# Nanobody design review: a DUF4911 domain-containing protein

The target was a DUF4911 domain-containing protein from Thermotogota.

Target sequence: MSAVDRIVEFFNPVKLYFLTSGPFGENTYVVIIPKQENVAERIRVLSEEINEDISIVVLTQEEFSDFENTLERMGEKII

Starting nanobody, numbered sequentially along the chain: QVQLVESGGGLVQAGDSLRLSCAASGRTSSLYIMAWFRQAPGKEREFVAAIFLGGGSTYYADSVRGRFTISKDNAKNTVNLRMNSLKSEDTAIYYCAAKVRKFIYSLSNEDVYDYWGQGTQVTVSS

The predicted pose of the binder on its target:
């Protein structure tokens, strides 16, 4: 099961971007969710299941507004 | 382990500028985000600004947006906070914080950050 499949299963994101490099560093998934319930617990569980050298940044819609232009310009939009 | 040491605090007049620095030492290669928080007397500690060390993307609290600039110097493992147009309400102890690589949840939530400095006092007189 791929990292994308895991992220979708765990977060059911509104938007999902992947960046090989750029403003968030290398090999980063940026995950947009509508609200912040139980995110820390889900992140801890997911982090133990993923052995890849990747970063996962979970943003609310409010936080996303500051990064939207950059993500749309530079990110690979998966969702 | 990572140690964070803040410097550059002091007493200034309203309208002045001030530059804070945070020097990171120890196992710094795993650091992913560095941030500044501040705590005024009688108030809860609040988020000021954060920077992603790999790419330099930044995020600011609304109260400082446009006045403060966070920046990094990767060669020195330091992060700076340049504070312009200081106001009396900026008076606080400023803390440096850092998050190691992997999974990040909410940049402004202090519970995300793994390491903390001891703080530096900034006092803005009117």
């Amino acid at each position: 099961m791929s990292a994308v499949d895991r992220i979708v299963e765990f977060f059911n994101p509104v938007k999902l971007y992947f960046l090989t490099s750029g403003p968030f560093g290398e090999n980063t998934y940026v995950v947009i969710i509508p609200k912040q319930e139980n995110v820390a617990e889900r992140i801890r569980v997911l982090s133990e299941e993923i052995n890849e050298d990747i970063s996962i940044v979970v943003l609310t819609q409010e936080e996303f507004s500051d990064f939207e232009n950059t993500l749309e310009r530079m990110g690979e939009k998966i969702i | 382990q990572v140690q964070l040491v803040e410097s550059g605090g002091g007493l200034v007049q309203a309208g002045d500028s001030l530059r804070l620095s945070c020097a990171a030492s120890g196992r710094t290669s795993s650091l992913y985000i560095m941030a500044w928080f501040r705590q005024a007397p009688g108030k809860e500690r609040e988020f000021v600004a954060a920077i992603f060390l790999g790419g330099g993307s930044t995020y600011y609290a609304d109260s400082v947006r446009g006045r403060f600039t966070i920046s990094k110097d990767n060669a020195k493992n330091t992060v700076n906070l340049r504070m312009n147009s200081l106001k009396s309400e900026d008076t606080a102890i400023y803390y440096c914080a850092a998050k190691v690589r992997k999974f990040i949840y909410s940049l402004s939530n202090e519970d995300v950050y793994d390491y903390w400095g001891q703080g530096t006092q900034v006092t803005v007189s009117s």

All structures and outcomes here were predicted by computation, and none was tested experimentally.

## The CDR loops along the target's strands and helices

The first mutant combined the binder swaps Y59S and Y105F, a change predicted to be affinity-neutral. In CDR2, Tyr59 had rested against the target's helical Glu63, Asp66 and Phe67; serine kept the latter two contacts and hydrogen-bonded to Asp66. In CDR3, Tyr105 had leaned on target Val39 and Ile43, whereas Phe105 paired its backbone with target Ile56 and Val58. The pose shifted, perhaps balancing gains against losses, and the starting design remained the parent sequence.

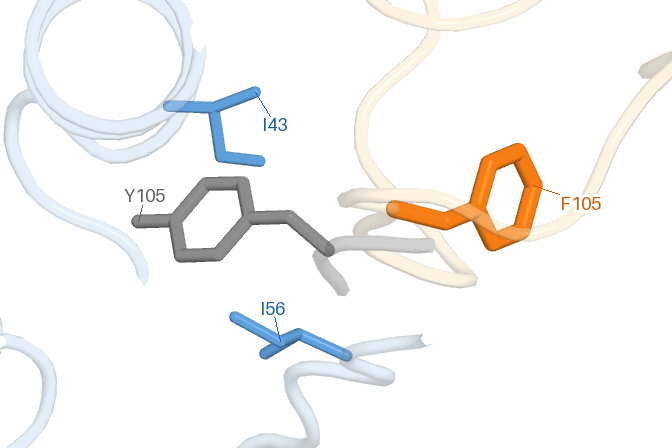
Y105F near target Ile43 and Ile56, with the old binder laid onto the new pose, the old side chain gray, the new one orange and target residues blue. Only one of the repeated predictions is pictured each time, with dashes for its possible hydrogen bonds; a bond that most other predictions lack is treated as absent in the text.

Y32L with T58N gave what was predicted to be a poorer binder than the parent sequence. Tyr32 in CDR1 had hydrogen-bonded to the backbone of target Phe24 and lain against Phe24, Ser55 and Val57. Leucine, shorter and without a hydroxyl, only grazed Phe24. Binder position 58 brushed target Phe67 either way, so the lost tyrosine seemed the likelier cause, although it was not tested alone.

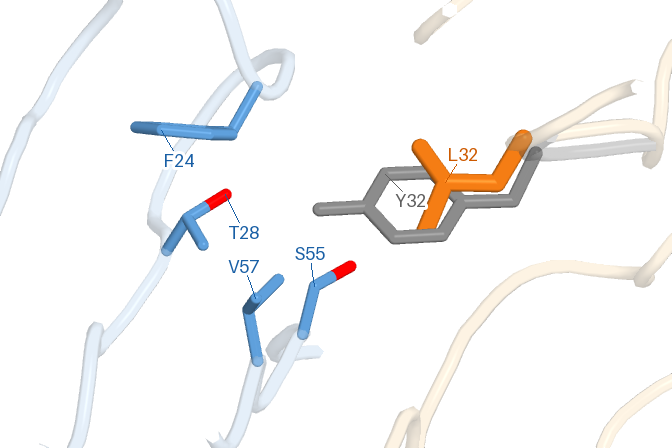
Y32L beside target Phe24, Thr28, Ser55 and Val57.

Following G55R and F103P, modelled binding was reduced. Gly55 in CDR2 had skimmed the target loop from Gly22 to Gly25, while Phe103 in CDR3 had nestled among target Ile43, Leu46, Ser47 and Ile56. The mutant could not be placed reliably. Proline may have left that largely hydrophobic patch uncovered and constrained the backbone, but the arginine's effect could not be separated.

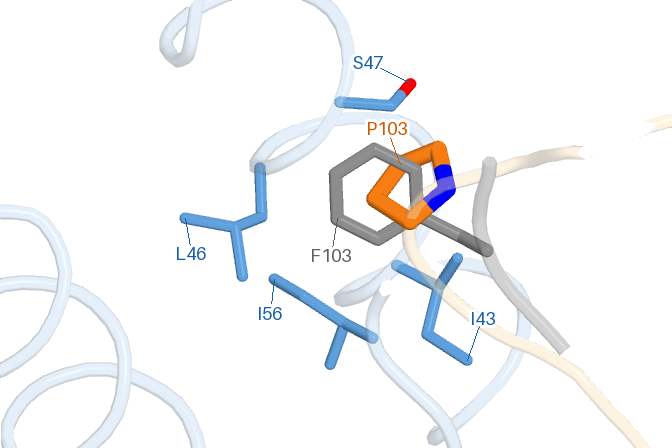
F103P laid onto the earlier design's pose, with target Ile43, Leu46, Ser47 and Ile56.

Y105W probably made no difference to predicted binding. Tryptophan kept the tyrosine's contacts with target Val39 and Ile43 and also reached Ala40. Covering more of this helix apparently offered little, and the swap was not kept.

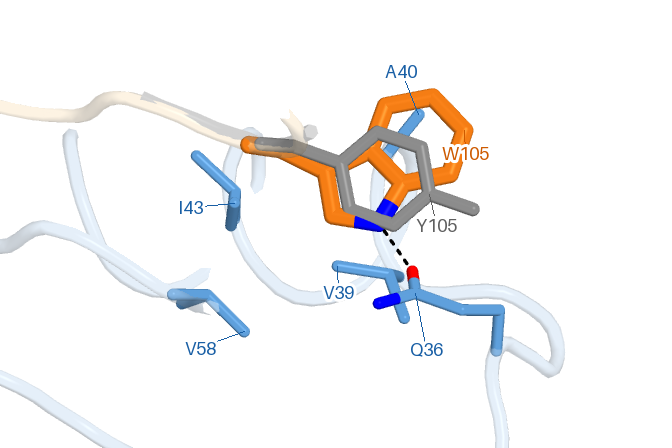
Y105W among target Gln36, Val39, Ala40, Ile43 and Val58.

Relative to the parent sequence, Y59K was predicted to bind worse. Lysine might seem a natural partner for target Glu63 and Asp66, but the tyrosine had offered a broad surface to both and to Phe67. No dependable pose emerged, suggesting that opposite charge alone was not enough at this helix.

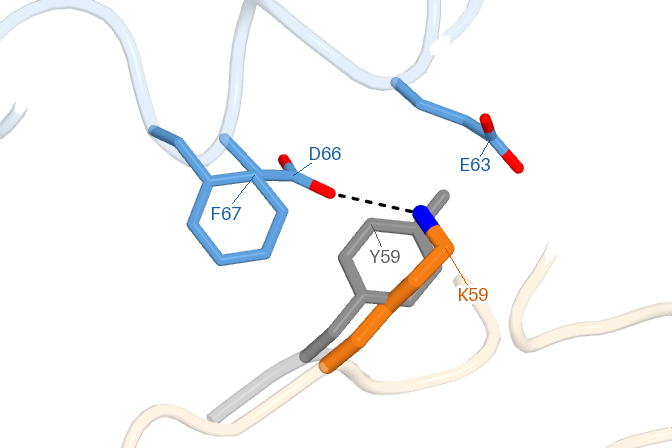
Y59K beside target Glu63, Asp66 and Phe67.

With S106Y and L107Y in CDR3, the complex was expected to form less readily. The binder's Ser106 and the backbone of Leu107 had both hydrogen-bonded to target Glu63, and the leucine had touched target Phe67. Two adjacent bulky rings may have crowded this arrangement, though the mutant's placement was too uncertain to tell.

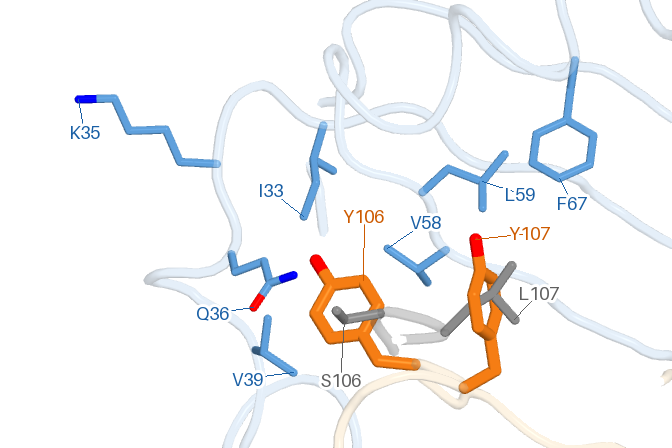
S106Y and L107Y with target residues including Gln36, Val58, Leu59 and Phe67.

## Around the target's Pro23 loop and strand edge

For the binder in complex with the target, G54A with G55R was a predicted affinity-neutral change. Ala54 brushed target Phe24 and Gly25, where glycine had made no lasting contact. Arg55 went well beyond its glycine's light touch, hydrogen-bonding to target Ser21, lying against Pro23 and forming a salt bridge with Glu26. The cost of ordering and desolvating an arginine may have cancelled those gains. Neither swap was kept, but this tolerance cast more suspicion on F103P in the earlier pair.

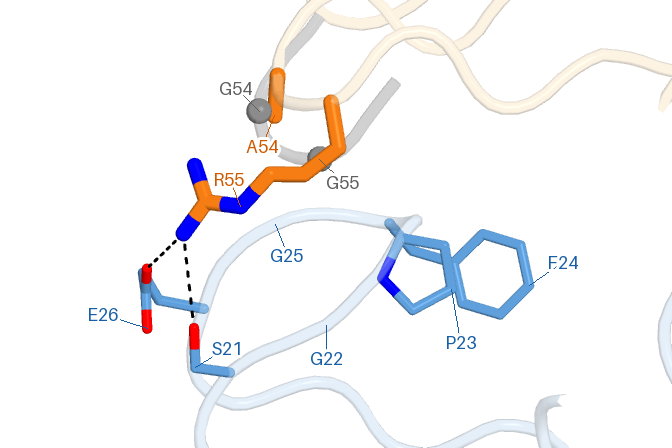
G55R and G54A along the target stretch from Ser21 to Glu26.

S57A with I104G yielded a predicted better binder than the parent sequence. In CDR2, Ala57 preserved serine's backbone hydrogen bond and packing with target Pro23 and added contact with Phe24, while binder Gly56 gained a backbone bond to Pro23. A methyl group plausibly suited those nonpolar rings. In CDR3, Gly104 retained the backbone bond to target Ile56 but gave up isoleucine's bond to Val58 and contact with Val57. Its flexibility may have eased strain, though neither swap was isolated. Both entered the parent sequence.

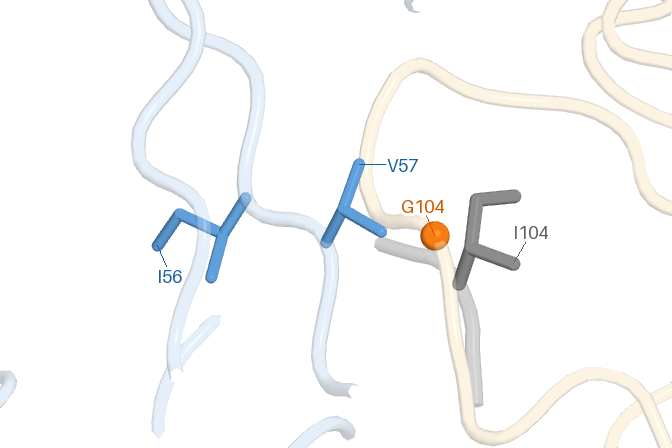
I104G beside target Ile56 and Val57.

Following S108L in CDR3, computed binding was reduced. Serine had only grazed target Glu63, whereas leucine pressed against it. Covering a carboxylate with a hydrocarbon that cannot hydrogen-bond probably cost more than the closer contact returned.

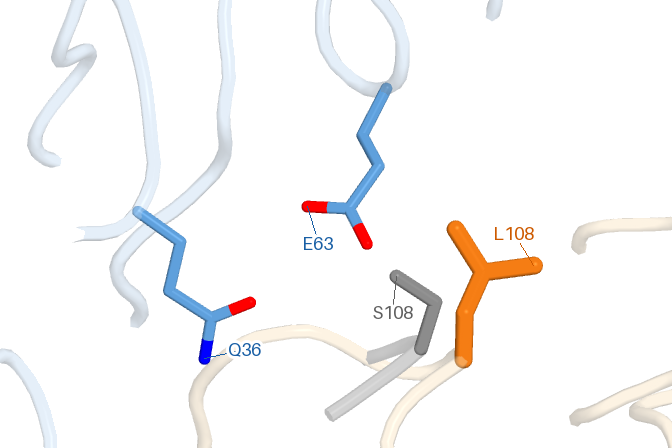
S108L near target Gln36 and Glu63.

A57F with T58A was predicted to impair binding. Phe57 still touched target Pro23 and reached Phe67, but lost alanine's contact with Phe24, and binder positions 56 and 57 both lost their backbone bonds to Pro23. Ala58 gave up threonine's faint contact with target Phe67. The large ring may have levered CDR2 away from the target loop.

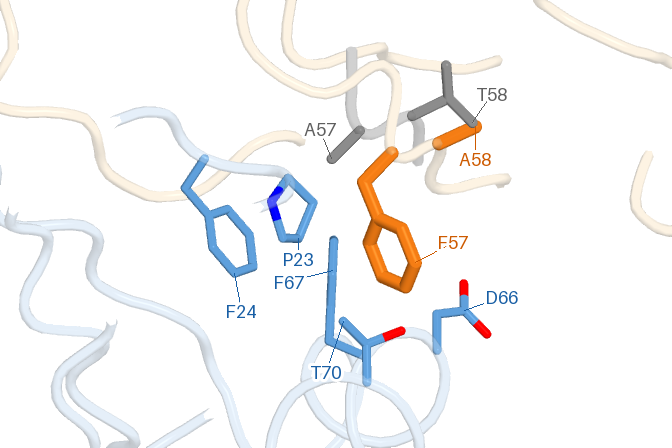
A57F and T58A with target Pro23, Phe24, Asp66, Phe67 and Thr70.

Relative to the parent sequence, the CDR3 mutant carrying K99P and K102R was expected to bind better. Binder position 99 made no stable target contact before or after. Lys102 had engaged target Ser55 and Ile56, whereas Arg102 formed a salt bridge with Asp53. The backbone pairing also moved: binder Phe103 now bonded to target Ile56, and binder Tyr105 to Ile56 and Val58, while Gly104 let go. Binder Tyr32 lost its bond to target Phe24 and its contact with Val57. Proline may have stiffened the loop in a shape suited to the strand, or arginine may have drawn it there. Both swaps were carried forward.

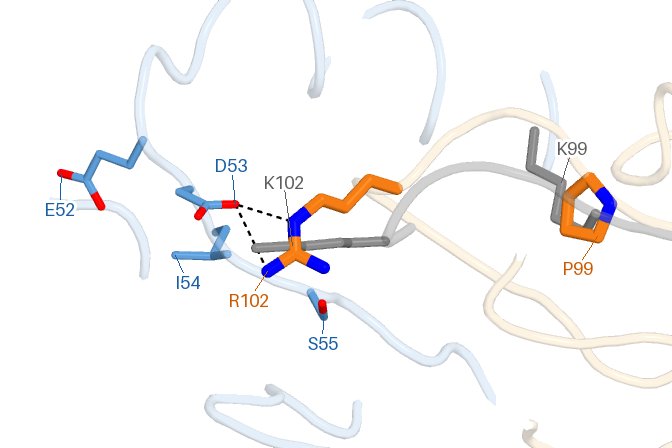
K102R and K99P with target Glu52, Asp53, Ile54 and Ser55.

## The aromatic contacts of CDR2 and CDR3

With Y59W and V112Y, the complex was predicted to form far less readily. Trp59 met the same target residues as tyrosine, namely Glu63, Asp66 and Phe67. In CDR3, Val112 had sat against target Ala40, whereas Tyr112 met Ile43. Either larger ring could have fitted awkwardly, but the contacts did not explain so large a decline.

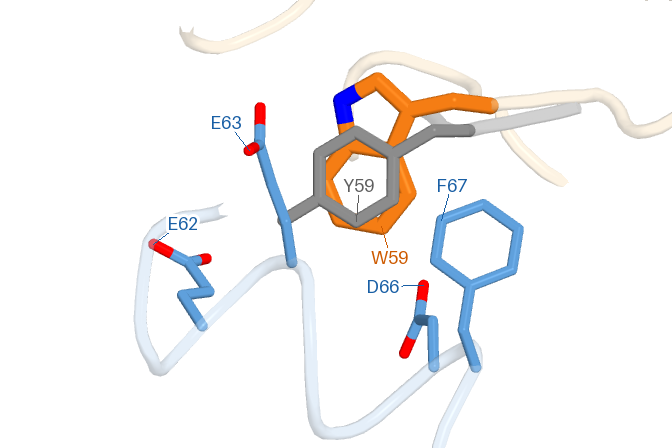
Y59W beside target Glu62, Glu63, Asp66 and Phe67.

The F52R and Y105V mutant was computed to be a strongly affinity-reducing change. Phe52 in CDR2 had lain against target Phe24 and Val57, and binder Tyr105 had paired with the target strand. No trustworthy pose remained. Valine can still make backbone hydrogen bonds, so a charge at the hydrophobic patch was a plausible culprit, but losing the tyrosine ring may also have mattered.

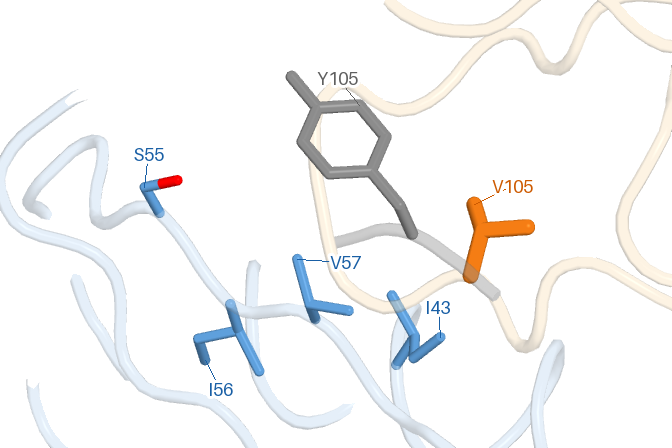
Y105V near target Ile43, Ser55, Ile56 and Val57.

Y59K with F103A produced what was modelled as a poorer binder than the parent sequence. This time Lys59 formed a salt bridge with target Asp66, in place of tyrosine's broader packing. Ala103 scarcely reached target Ile43 and Ile56, where phenylalanine had covered Leu46, Ser47, Ile50 and Ile56. Binder positions 103 and 105 lost their backbone bonds to Ile56, and binder Leu107 came off target Leu59 and Glu63. Both swaps may have contributed, since Y59K had already fared worse alone.

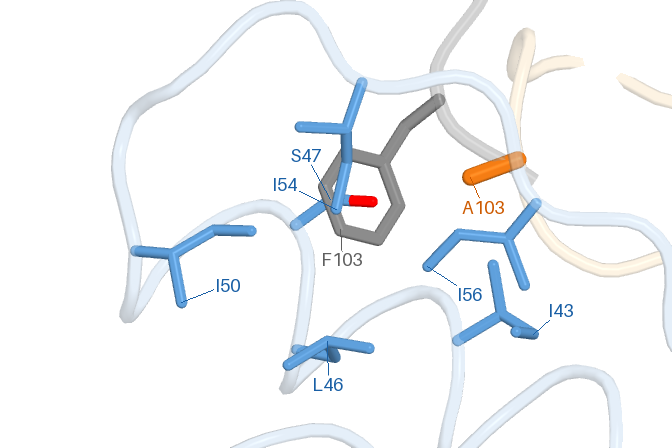
F103A among target Ile43, Leu46, Ser47, Ile50, Ile54 and Ile56.

## CDR2 beside target Phe24 and Phe67

Following A57W and D111M, predicted binding was reduced. Trp57 exchanged alanine's hold on target Pro23 and Phe24 for contacts with Phe67 and Thr70, and the backbone bonds from binder positions 56 and 57 to Pro23 disappeared again. Position 111 in CDR3 only brushed target Ala40 as either residue. The resemblance to the A57F mutant suggested that bulk at 57 disrupted pairing with the loop.

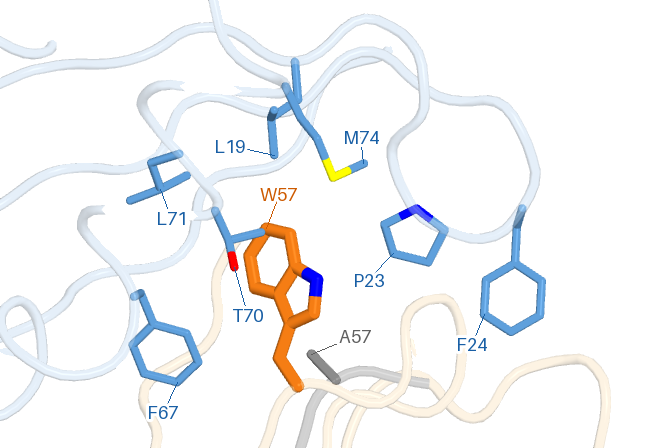
A57W with target residues including Pro23, Phe24, Phe67 and Thr70.

F52Y with N109I was expected to impair binding severely. The binder adopted a different pose, in which Tyr52 left target Phe24 and Val57 and hydrogen-bonded to the backbones of Gly22 and Gly25. In CDR3, Asn109 had bonded to target Gln36, whereas Ile109 settled against Pro23, Phe24 and Phe67. Adding a hydroxyl at a nonpolar contact while removing a polar partner elsewhere may have undermined the earlier arrangement.

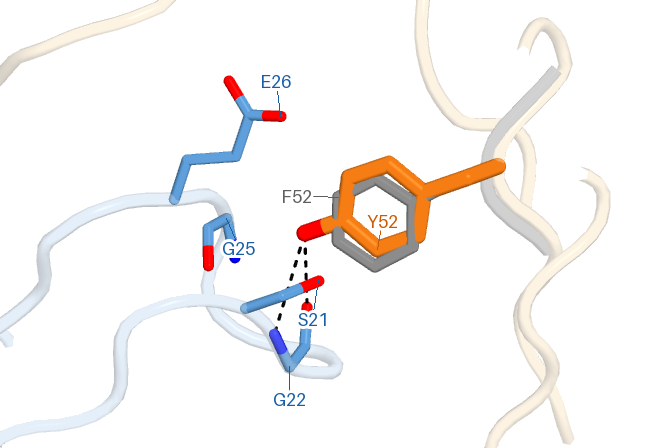
F52Y with the old binder laid onto the new pose, near target Ser21, Gly22, Gly25 and Glu26.

Relative to the parent sequence, F52V was predicted to bind far better. Valine kept phenylalanine's contact with target Phe24 but relinquished Val57. Binder Tyr105 took over that contact and hydrogen-bonded to the backbone of target Phe24, while binder Ala57 reached target Phe67. A close approach of like charges, binder Asp62 and target Glu62, also disappeared. The smaller hydrophobic side chain probably made room for Tyr105 and let the surfaces settle together. The swap was kept.

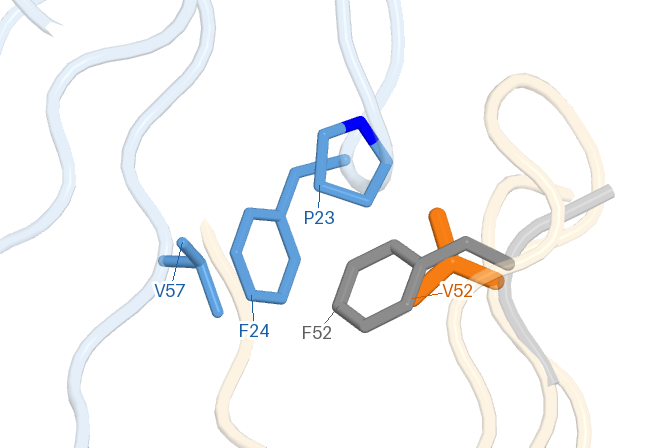
F52V beside target Pro23, Phe24 and Val57.

## The whole interface

The best design carried F52V, S57A, K99P, K102R and I104G. It had a confidently modelled interface and was predicted to bind far better than the starting nanobody.

Final sequence: QVQLVESGGGLVQAGDSLRLSCAASGRTSSLYIMAWFRQAPGKEREFVAAIVLGGGATYYADSVRGRFTISKDNAKNTVNLRMNSLKSEDTAIYYCAAPVRRFGYSLSNEDVYDYWGQGTQVTVSS

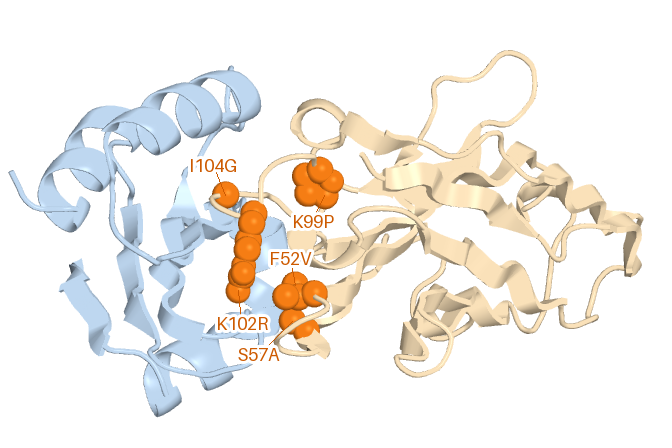
The final complex, with the target pale blue, the binder pale orange and side chains that differ from the start as orange spheres.

The predictions favored a CDR3 that paired its backbone with target Ile56 and Val58. Binder Phe103 supplied a large hydrophobic ring to the patch around target Leu46, Ile50 and Ile56, and binder Tyr105 combined packing on target Val57 with a hydrogen bond to Phe24. Pro99, Arg102 and Gly104 accompanied this binder conformation, though their separate contributions remained unknown. Further support came from binder Arg101 at target Arg44 and Ser47, Leu107 at target Leu59, Glu63 and Phe67, a small polar Ser108 at target Glu63, and a compact Val112 at target Val39 and Ala40.

In CDR2, the predictions favored small nonpolar side chains at 52 and 57 against target Phe24, with the backbones of binder residues 56 and 57 bonded to target Pro23. Binder Tyr59 covered the helix around target Asp66, which also formed a salt bridge with framework Arg65; serine at 59 was tolerated in one pair.

They disfavored lysine at binder position 59 and leucine at 108. On the less certain evidence of paired swaps, they also argued against large rings at 57, arginine or tyrosine at 52, removing the ring at 103, and added bulk at 106 and 107 or at 59 and 112. Overall, predicted binding gained more from close fit and backbone pairing than from larger side chains.